# ClpS and a helical minibinder: questions on the interface

## The two chains and the site

The target is ClpS, the adapter protein that hands certain substrates to the ClpAP protease. The binder is a 92-residue minibinder.

Target sequence: MGVMSIALPDVDREVQQRESPEHPAVWQTVVWNDPVNLMSYVVHVFRSYFGFSTDRATALMMDVHERGHAVVAEGPREQMELHAQAMHDYGLWATVRRIPR

Starting binder sequence: HLSPKEAADKAEEQKAIDALIVELQKLAVRLHKSQEALKPMGDEKLKKRVKDAIEHLEKEGFKLIINPTVEQLEKLVAETKAEADAIEKAIN

The predicted pose of the binder on its target:
């Protein structure tokens, strides 16, 4: 999400948009392992919510199972927070983090 | 290359598969709740029964991640539901 703040005079508007499309802040939604959730259910959620192929959803689920977590989405902070909330609604554990630069 | 009818049949089958996976997850939650309820109790036989049910569900569910059939899922759901029901009844 770029900075589209309340505009100062027209000259300053372009400066305020400088952070936008080329170098937006990038955030991730990270899903964490949880022993209650079946592997097949995690695959189902990834396919149903994110529209992933079975192969991609399975690979991400294996990351959750084997590595303890997987990055399932990247983008603006508010969208990643909505994704994390959706994961919680499905009963999965998820957090949002900013990608290091 | 699927006809429109064949595509609709496959979509309906996938919808049934998805619903059964959700049912299995609900059963997994029920078994874990029973396991938590049993922790302060001294019924070691029932504790083992719920542990075995969870392990069975996890093991069989893992086999069904790739291309499960409705029949395979229905069988696992029915088995797991019967066991979850029996365990819950025995707790009360």

No measured affinities support the verdicts below; they are computed, and so are the structures.

The site on the target combines a loop (Pro35, Val36, Asn37 and Leu38) with helical residues, chiefly Met39, Ser40, Tyr41, Val43, His44, Arg47, Thr54, Thr58, Met61 and Met62. It offers greasy patches, a few polar groups, and exposed backbone in the loop.

In the starting model, binder helix 1 covers much of this surface. Asp18 and Val22 lie against target His44, and Ile21 against Tyr41 and His44. Gln25 hydrogen-bonds to Asn37 and to the backbone of Leu38, while also touching Asn37 and Tyr41. Further along, Ala28 meets Leu38 and His32 meets Val36. From helix 2, Leu57 reaches Leu38 and Phe62 reaches Met39. In the loop that follows, Ile65 covers Met39 and Ser40.

Each mutant below is compared with the template, the best design so far. A mutant replaces the template only if it is predicted to bind better.

## Along helix 1

Is the Q14E, Q25I mutant a poorer binder of the target than the template? Both positions are on helix 1.

Prediction: Yes, a much poorer binder, so the template stays. In the template, Gln14 only grazes target Arg47, while Gln25 bonds to Asn37 and the Leu38 backbone. In the mutant, neither Glu14 nor Ile25 is placed reliably. A likely reason is that Ile cannot replace the hydrogen bonds of Gln25, though this pair alone cannot separate the two substitutions.

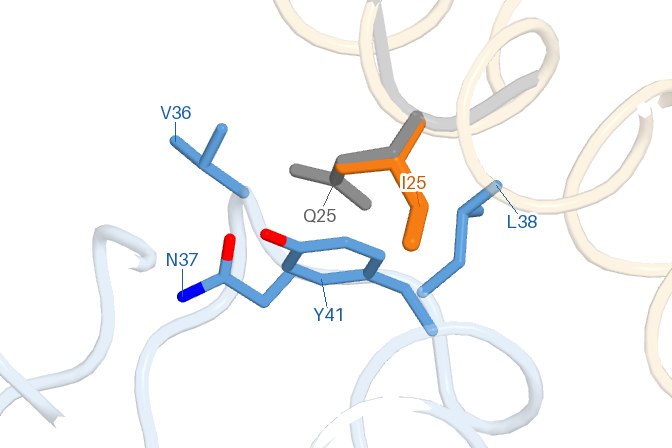
Close-up of Q25I laid onto the earlier design's pose, with the old side chain gray, the new one orange, and target residues Val36, Asn37, Leu38 and Tyr41 blue. In every panel, a dashed line is a polar contact in that particular model; some don't hold up in repeat predictions, and the text doesn't count them.

Is it true, as my colleague thinks, that the Q25Y, E58W mutant binds the target more poorly than the template? Position 25 is on helix 1 and position 58 on helix 2.

Prediction: Yes, your colleague is right, and the predicted drop is large; the template is kept. Gln25 has the polar contacts already described, and Glu58 lightly touches target Pro35 and Leu38. The model settles on no dependable position for Tyr25 or Trp58. Both newcomers are bulky aromatics, so size may be the difficulty, but the blame cannot be divided between them.

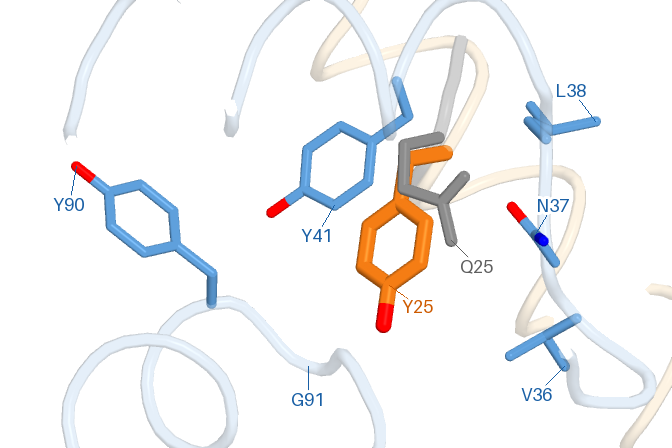
Close-up of Q25Y with target residues Val36, Asn37, Leu38, Tyr41, Tyr90 and Gly91.

Does Q25R, I66H reduce the binder's affinity for the target? Position 66 is in the loop after helix 2.

Prediction: Yes, it is expected to reduce it greatly, and the template is unchanged. Arg25 still touches target Tyr41, but its hydrogen bond now goes to the backbone of Gly91, and the links to Asn37 and Leu38 are gone. His66 sits more firmly on Thr54 than Ile66, which merely brushed Thr54 and Thr58. The long, charged Arg probably suits the Asn37 and Leu38 spot less well than the neutral amide of Gln, although I66H may contribute.

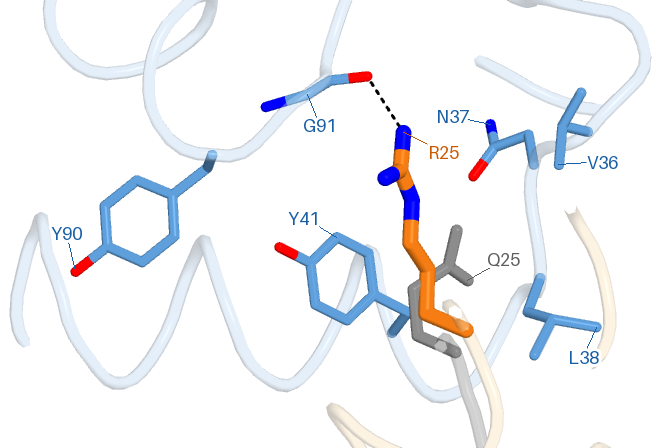
Close-up of Q25R with target residues Val36, Asn37, Leu38, Tyr41, Tyr90 and Gly91.

Does D18Y compromise binding relative to the template? This is a single substitution on helix 1.

Prediction: Yes, it compromises it plainly, though not drastically, and the template carries on. Asp18 rests against target His44, and Tyr18 does the same, so the listed contact is no different. One possible reason is charge: Asp is negative and His can carry a positive charge, a pairing that Tyr gives up.

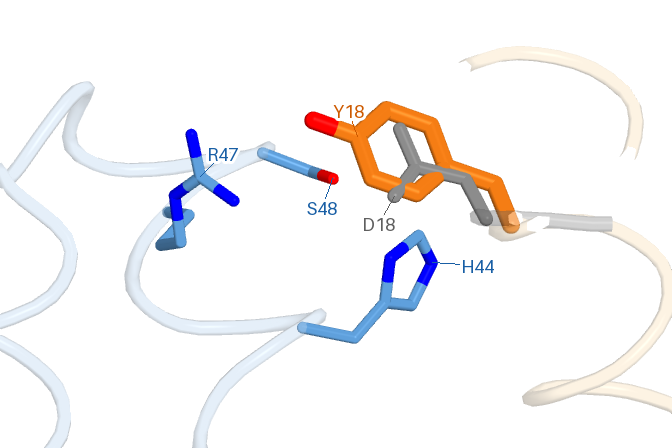
Close-up of D18Y with target residues His44, Arg47 and Ser48.

When comparing with the template, could you kindly tell me if the I21L, L24I mutant has improved binding to the target? The two helix 1 substitutions exchange one greasy side chain for another.

Prediction: No, binding is predicted to decline sharply, and the template remains. Ile21 lies firmly against target Tyr41 and His44, whereas Leu21 makes only glancing contact with Ser40, Tyr41 and His44. Position 24 grazes Leu38 before and after. Since Leu and Ile match in size and greasiness, the shape of the side chain at 21 may matter, but L24I cannot be ruled out as a cause.

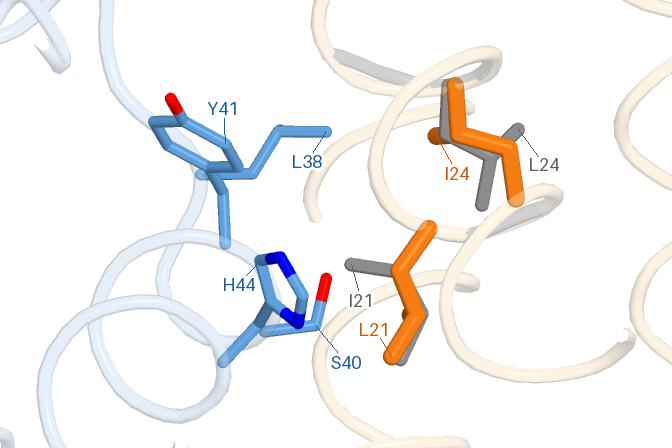
Close-up of I21L and L24I with target residues Leu38, Ser40, Tyr41 and His44.

## The end of helix 2, and back to helix 1

Is the G61Y, F62Y mutant a poorer binder of the target than the template? The two positions are neighbors near the end of helix 2.

Prediction: Yes, a far poorer binder by the model's reckoning, so the template holds. Gly61 lightly touches target Ser40, and Phe62 lies against Met39. Neither Tyr has a trustworthy placement. Replacing Gly, which has no side chain, with a large aromatic may crowd this spot, but F62Y came along too and its share is unknown.

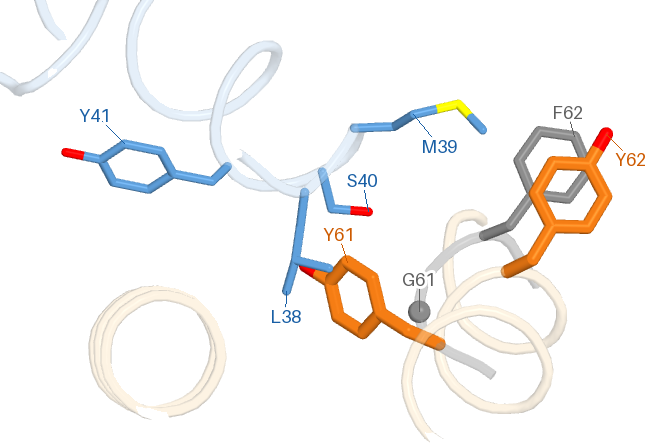
Close-up of G61Y and F62Y with target residues Leu38, Met39, Ser40 and Tyr41.

Is it true, as my colleague thinks, that the Q25I mutant binds the target more poorly than the template? I would value your opinion, since here the substitution stands alone.

Prediction: Yes, your colleague is right, and the predicted loss is large; the template is retained. The Gln25 contacts with target Asn37, Tyr41 and the Leu38 backbone have no reliable counterpart for Ile25. This single substitution shows that Ile at 25 is enough for a steep predicted fall, without any change at position 14. The probable reason is the loss of a polar side chain where the target offers polar partners.

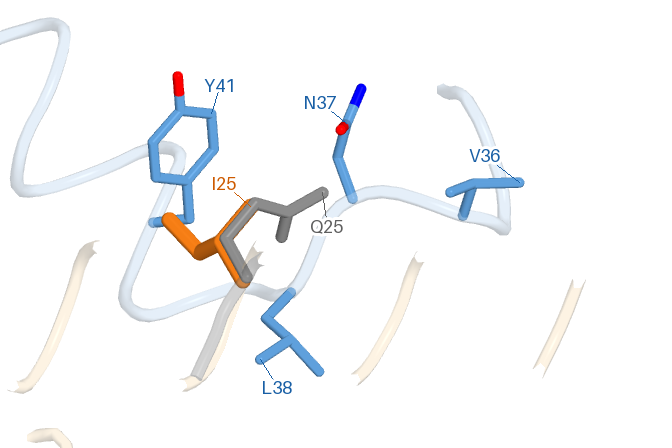
Close-up of Q25I laid onto the earlier design's pose, with target residues Val36, Asn37, Leu38 and Tyr41.

Does L24F, F62M reduce the binder's affinity for the target? One substitution is on helix 1, the other on helix 2.

Prediction: Yes, a plain reduction is expected, and the template stays in place. Phe24 meets target Leu38 more firmly than Leu24, which only skimmed it. Met62 keeps the contact with Met39 that Phe62 had. Nothing in these contacts accounts for the decline, and the pair does not show which substitution is responsible.

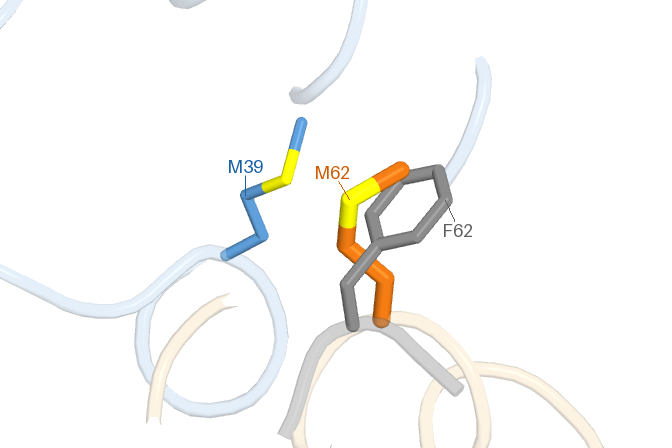
Close-up of F62M with target residue Met39.

Does Q25R, H32F compromise binding relative to the template? Both positions are on helix 1.

Prediction: Yes, it compromises it severely in the model, and the template is not replaced. Gln25 loses its amide contacts with target Asn37 and Leu38, and His32 its contact with Val36. Neither Arg25 nor Phe32 can be located with confidence. Arg at 25 has now appeared in two mutants with large predicted losses, which fits a need for a neutral amide there, but each had a second substitution.

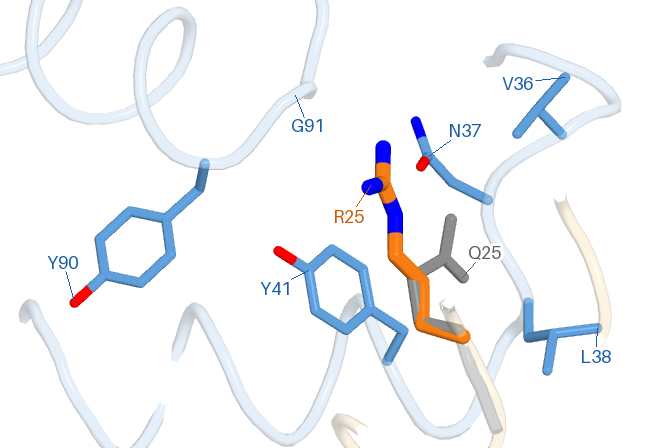
Close-up of Q25R with target residues Val36, Asn37, Leu38, Tyr41, Tyr90 and Gly91.

## The loop after helix 2, with helix 1 beside it

When comparing with the template, could you kindly tell me if the Q14Y, I65M mutant has improved binding to the target?

Prediction: No, binding is predicted to decline, plainly but not hugely, and the template is kept. Met65 holds on to target Met39 and Ser40 and adds Met61. Tyr14, however, has no lasting contact where Gln14 brushed Arg47, and the unchanged Ile21 no longer rests on His44. Those losses may outweigh the gain at 65, but the two substitutions are not separated.

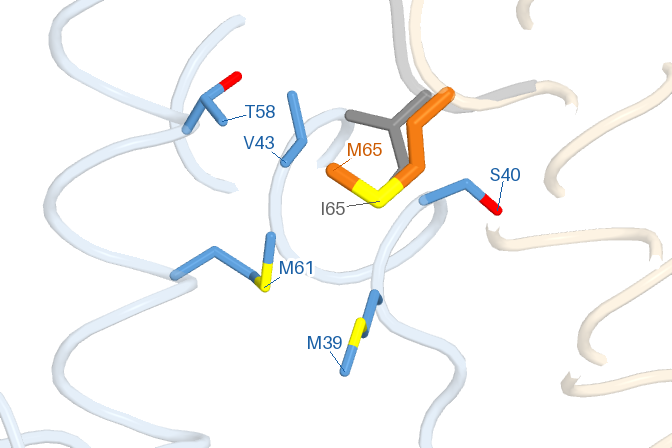
Close-up of I65M with target residues Met39, Ser40, Val43, Thr58 and Met61.

Is the Q25L, I66V mutant a poorer binder of the target than the template?

Prediction: Yes, a much poorer one according to the model, so the template stands. Gln25 gives up its bonds to target Asn37 and the Leu38 backbone, and Ile66 its light touch on Thr54 and Thr58. Neither replacement is positioned dependably. Leu is as unable as Ile to form side-chain hydrogen bonds, which is the likelier reason, though I66V is not cleared.

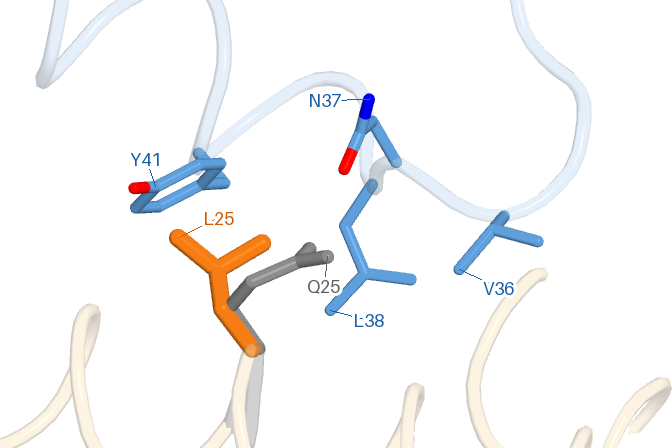
Close-up of Q25L laid onto the earlier design's pose, with target residues Val36, Asn37, Leu38 and Tyr41.

Is it true, as my colleague thinks, that the H32R, G42P mutant binds the target more poorly than the template? Position 42 lies in a loop away from the target.

Prediction: Yes, your colleague is right, by a wide predicted margin, and the template is unaltered. His32 rests on target Val36; Arg32 instead hydrogen-bonds to the backbone of Pro35. Gln25 even gains a bond to the backbone of Val36. Position 42 makes no steady contact either way. The contacts therefore do not explain the fall; Pro is much more rigid than Gly, so G42P could be harming the binder's own fold.

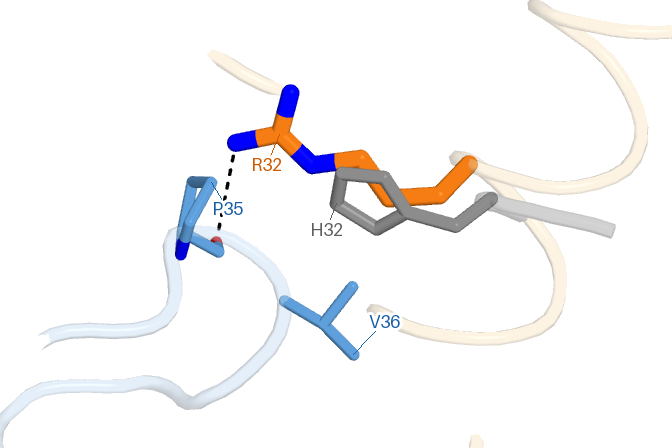
Close-up of H32R with target residues Pro35 and Val36.

Does Q25G reduce the binder's affinity for the target? Here the side chain is removed altogether, with no other change.

Prediction: Yes, it is expected to reduce it heavily, and the template survives. All that Gln25 does at target Asn37, Leu38 and Tyr41 depends largely on its side chain, and Gly25 has no reliable placement. The inference is simple: with no side chain, nothing is left to make those bonds.

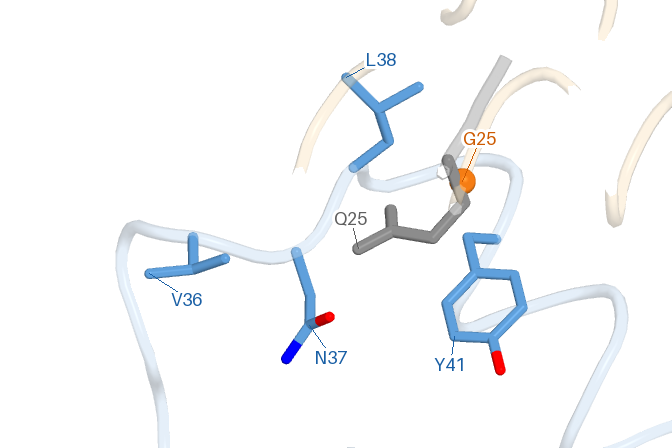
Close-up of Q25G with target residues Val36, Asn37, Leu38 and Tyr41.

Does G61F, I65L compromise binding relative to the template? Position 61 is on helix 2 and position 65 in the loop after it.

Prediction: Yes, it compromises it badly in the model, and the template persists. Gly61 only brushes target Ser40, while Ile65 covers Met39 and Ser40. Neither Phe61 nor Leu65 is placed with confidence. As with Tyr at 61, a large aromatic may be too bulky here, but I65L could share the blame.

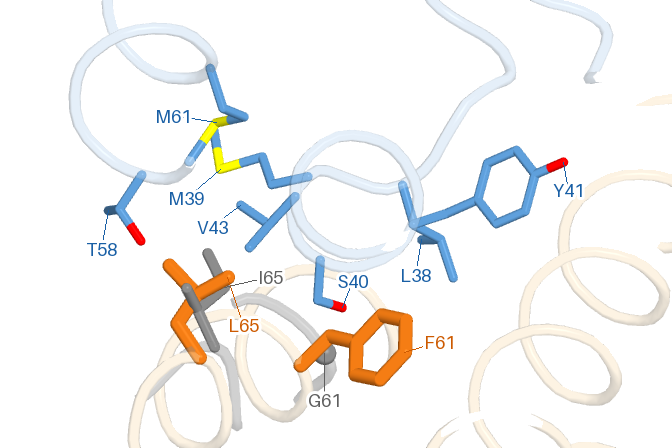
Close-up of I65L and G61F with target residues Leu38, Met39, Ser40, Val43, Thr58 and Met61.

## Positions 65, 25 and 61 together

When comparing with the template, could you kindly tell me if the I65E mutant has improved binding to the target? It puts a charged side chain where a greasy one was.

Prediction: Yes, binding is predicted to improve greatly, and this mutant becomes the template. Surprisingly, the contacts look thinner. Ile65 rested on target Met39 and Ser40, whereas Glu65 only skims Met39, Thr58 and Met61, and Ile21 loses His44. The contacts do not explain the gain.

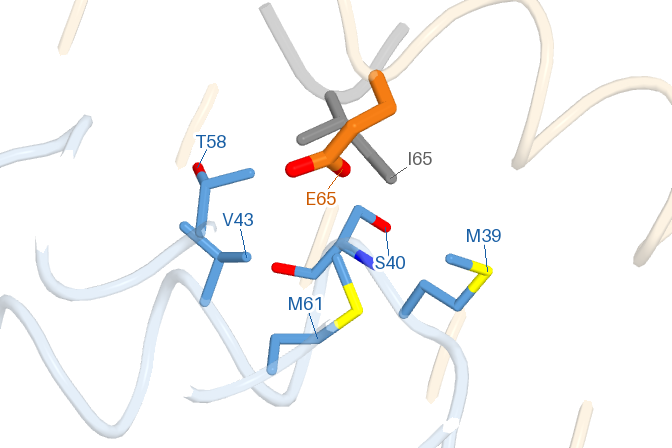
Close-up of I65E with target residues Met39, Ser40, Val43, Thr58 and Met61.

Is the Q25N, E36R mutant a poorer binder of the target than the template, which now carries Glu65? Both substitutions are on helix 1.

Prediction: No, it is a better binder by a plain predicted margin, and it becomes the template. Asn25 keeps the hydrogen bonds to target Asn37 and the Leu38 backbone and the contact with Tyr41, and also rests on Asn37. Position 36 has no steady contact before or after. Asn has the same amide group as Gln on a shorter chain, which may be why the bonds survive; E36R could still contribute to the gain.

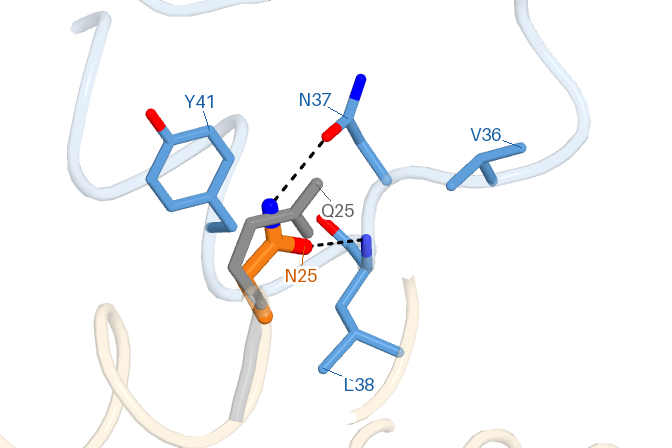
Close-up of Q25N with target residues Val36, Asn37, Leu38 and Tyr41.

Is it true, as my colleague thinks, that the G61S, E65I mutant binds the target more poorly than the template? It returns position 65 to the starting Ile.

Prediction: No, it is predicted to bind more strongly, by a plain margin, and it takes over as the template. Ser61 lightly touches target Leu38 and Ser40, where Gly61 had no steady contact. Ile65 covers Met39, Ser40 and Val43, while Glu65 rested on Ser40 alone. Ile21 regains His44, though Asn25 no longer rests on Asn37 beyond its hydrogen bond. Greasy Ile plausibly suits Met39 and Val43, but G61S shares the credit.

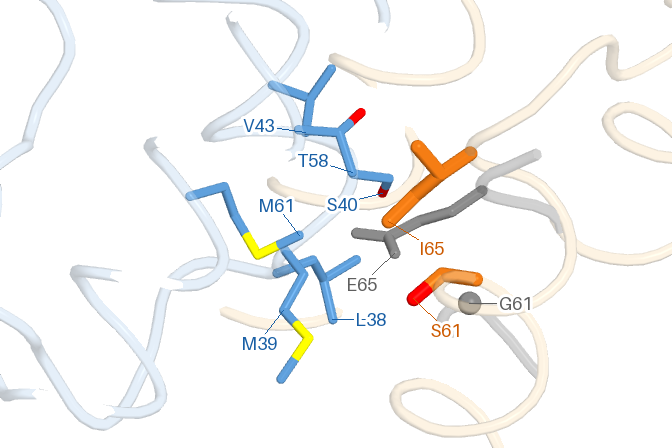
Close-up of E65I and G61S with target residues Leu38, Met39, Ser40, Val43, Thr58 and Met61.

Does N25Q, L57H reduce the binder's affinity for the target? The first substitution restores the starting Gln; the second is on helix 2.

Prediction: Yes, a plain reduction is expected, and the template is kept. Gln25 makes the same listed contacts as Asn25, and His57 still meets target Leu38. The losses appear elsewhere: Ile21 leaves Ser40, Val29 leaves Val36, and His32 drops its bond to the Pro35 backbone, while Ser61 gains a firmer hold on Leu38. Polar His may suit greasy Leu38 less well than Leu, but the effects of the two substitutions are not separated.

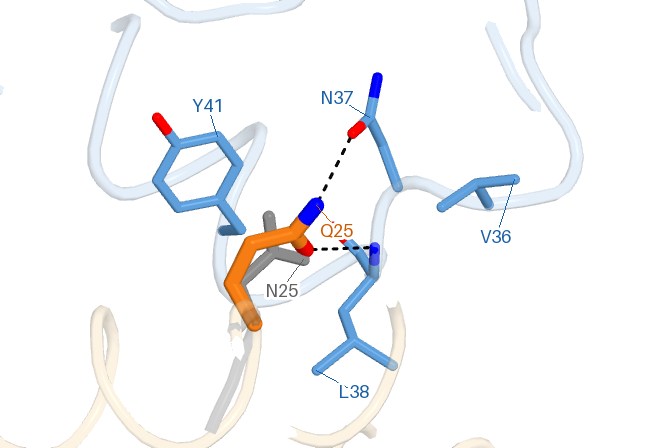
Close-up of N25Q with target residues Val36, Asn37, Leu38 and Tyr41.

## The overall best design

The best design carries Q25N, E36R and G61S relative to the start, with Ile at position 65. It is predicted to bind far better than the starting design.

Final binder sequence: HLSPKEAADKAEEQKAIDALIVELNKLAVRLHKSQRALKPMGDEKLKKRVKDAIEHLEKESFKLIINPTVEQLEKLVAETKAEADAIEKAIN

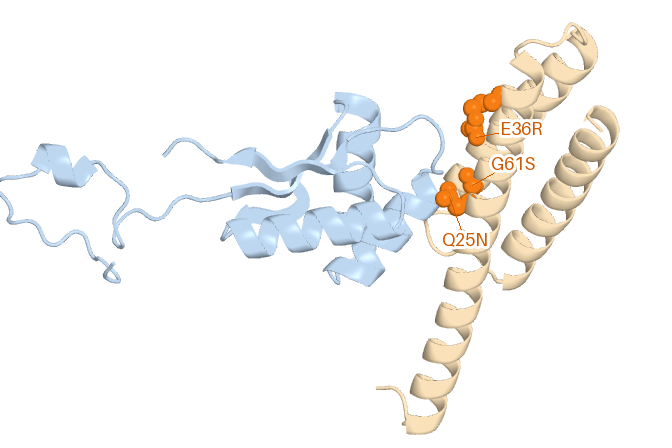
The whole final complex, with the target pale blue, the binder pale orange, and the side chains that differ from the start as orange spheres.

## What this target wants from a binder

The predictions favor a small polar amide at position 25, facing target Asn37, Tyr41 and the Leu38 backbone. Asn and Gln both make these bonds; Asn did better in two comparisons, each with a second substitution. Ile and Gly fail there on their own, and Leu, Tyr and Arg fail in pairs.

Around target His44, the predictions favor Asp over Tyr at 18 and Ile at 21, with Leu at 21 doubtful because it was tested in a pair. Val22 also touches His44 but was never varied. Toward the loop, His32 serves Val36 and the Pro35 backbone, and its Arg and Phe replacements did poorly in pairs. Ala28 and Val29 add untested greasy contacts.

On helix 2, Leu57 suits Leu38 and Phe62 suits Met39, though their alternatives were tested only in pairs. Position 61 seems to want something small: Ser appears in the best design, while Tyr and Phe accompany large losses. Position 65 depends on context. Glu helped alone in the starting background, yet Ile returned, alongside G61S, in a better design; Met and Leu fared worse in pairs.

In short, the predictions favor keeping the amide at 25, greasy contacts along Leu38 and Met39, and little bulk at 61. They also warn that counting contacts is not enough, since one of the largest predicted gains came with fewer of them.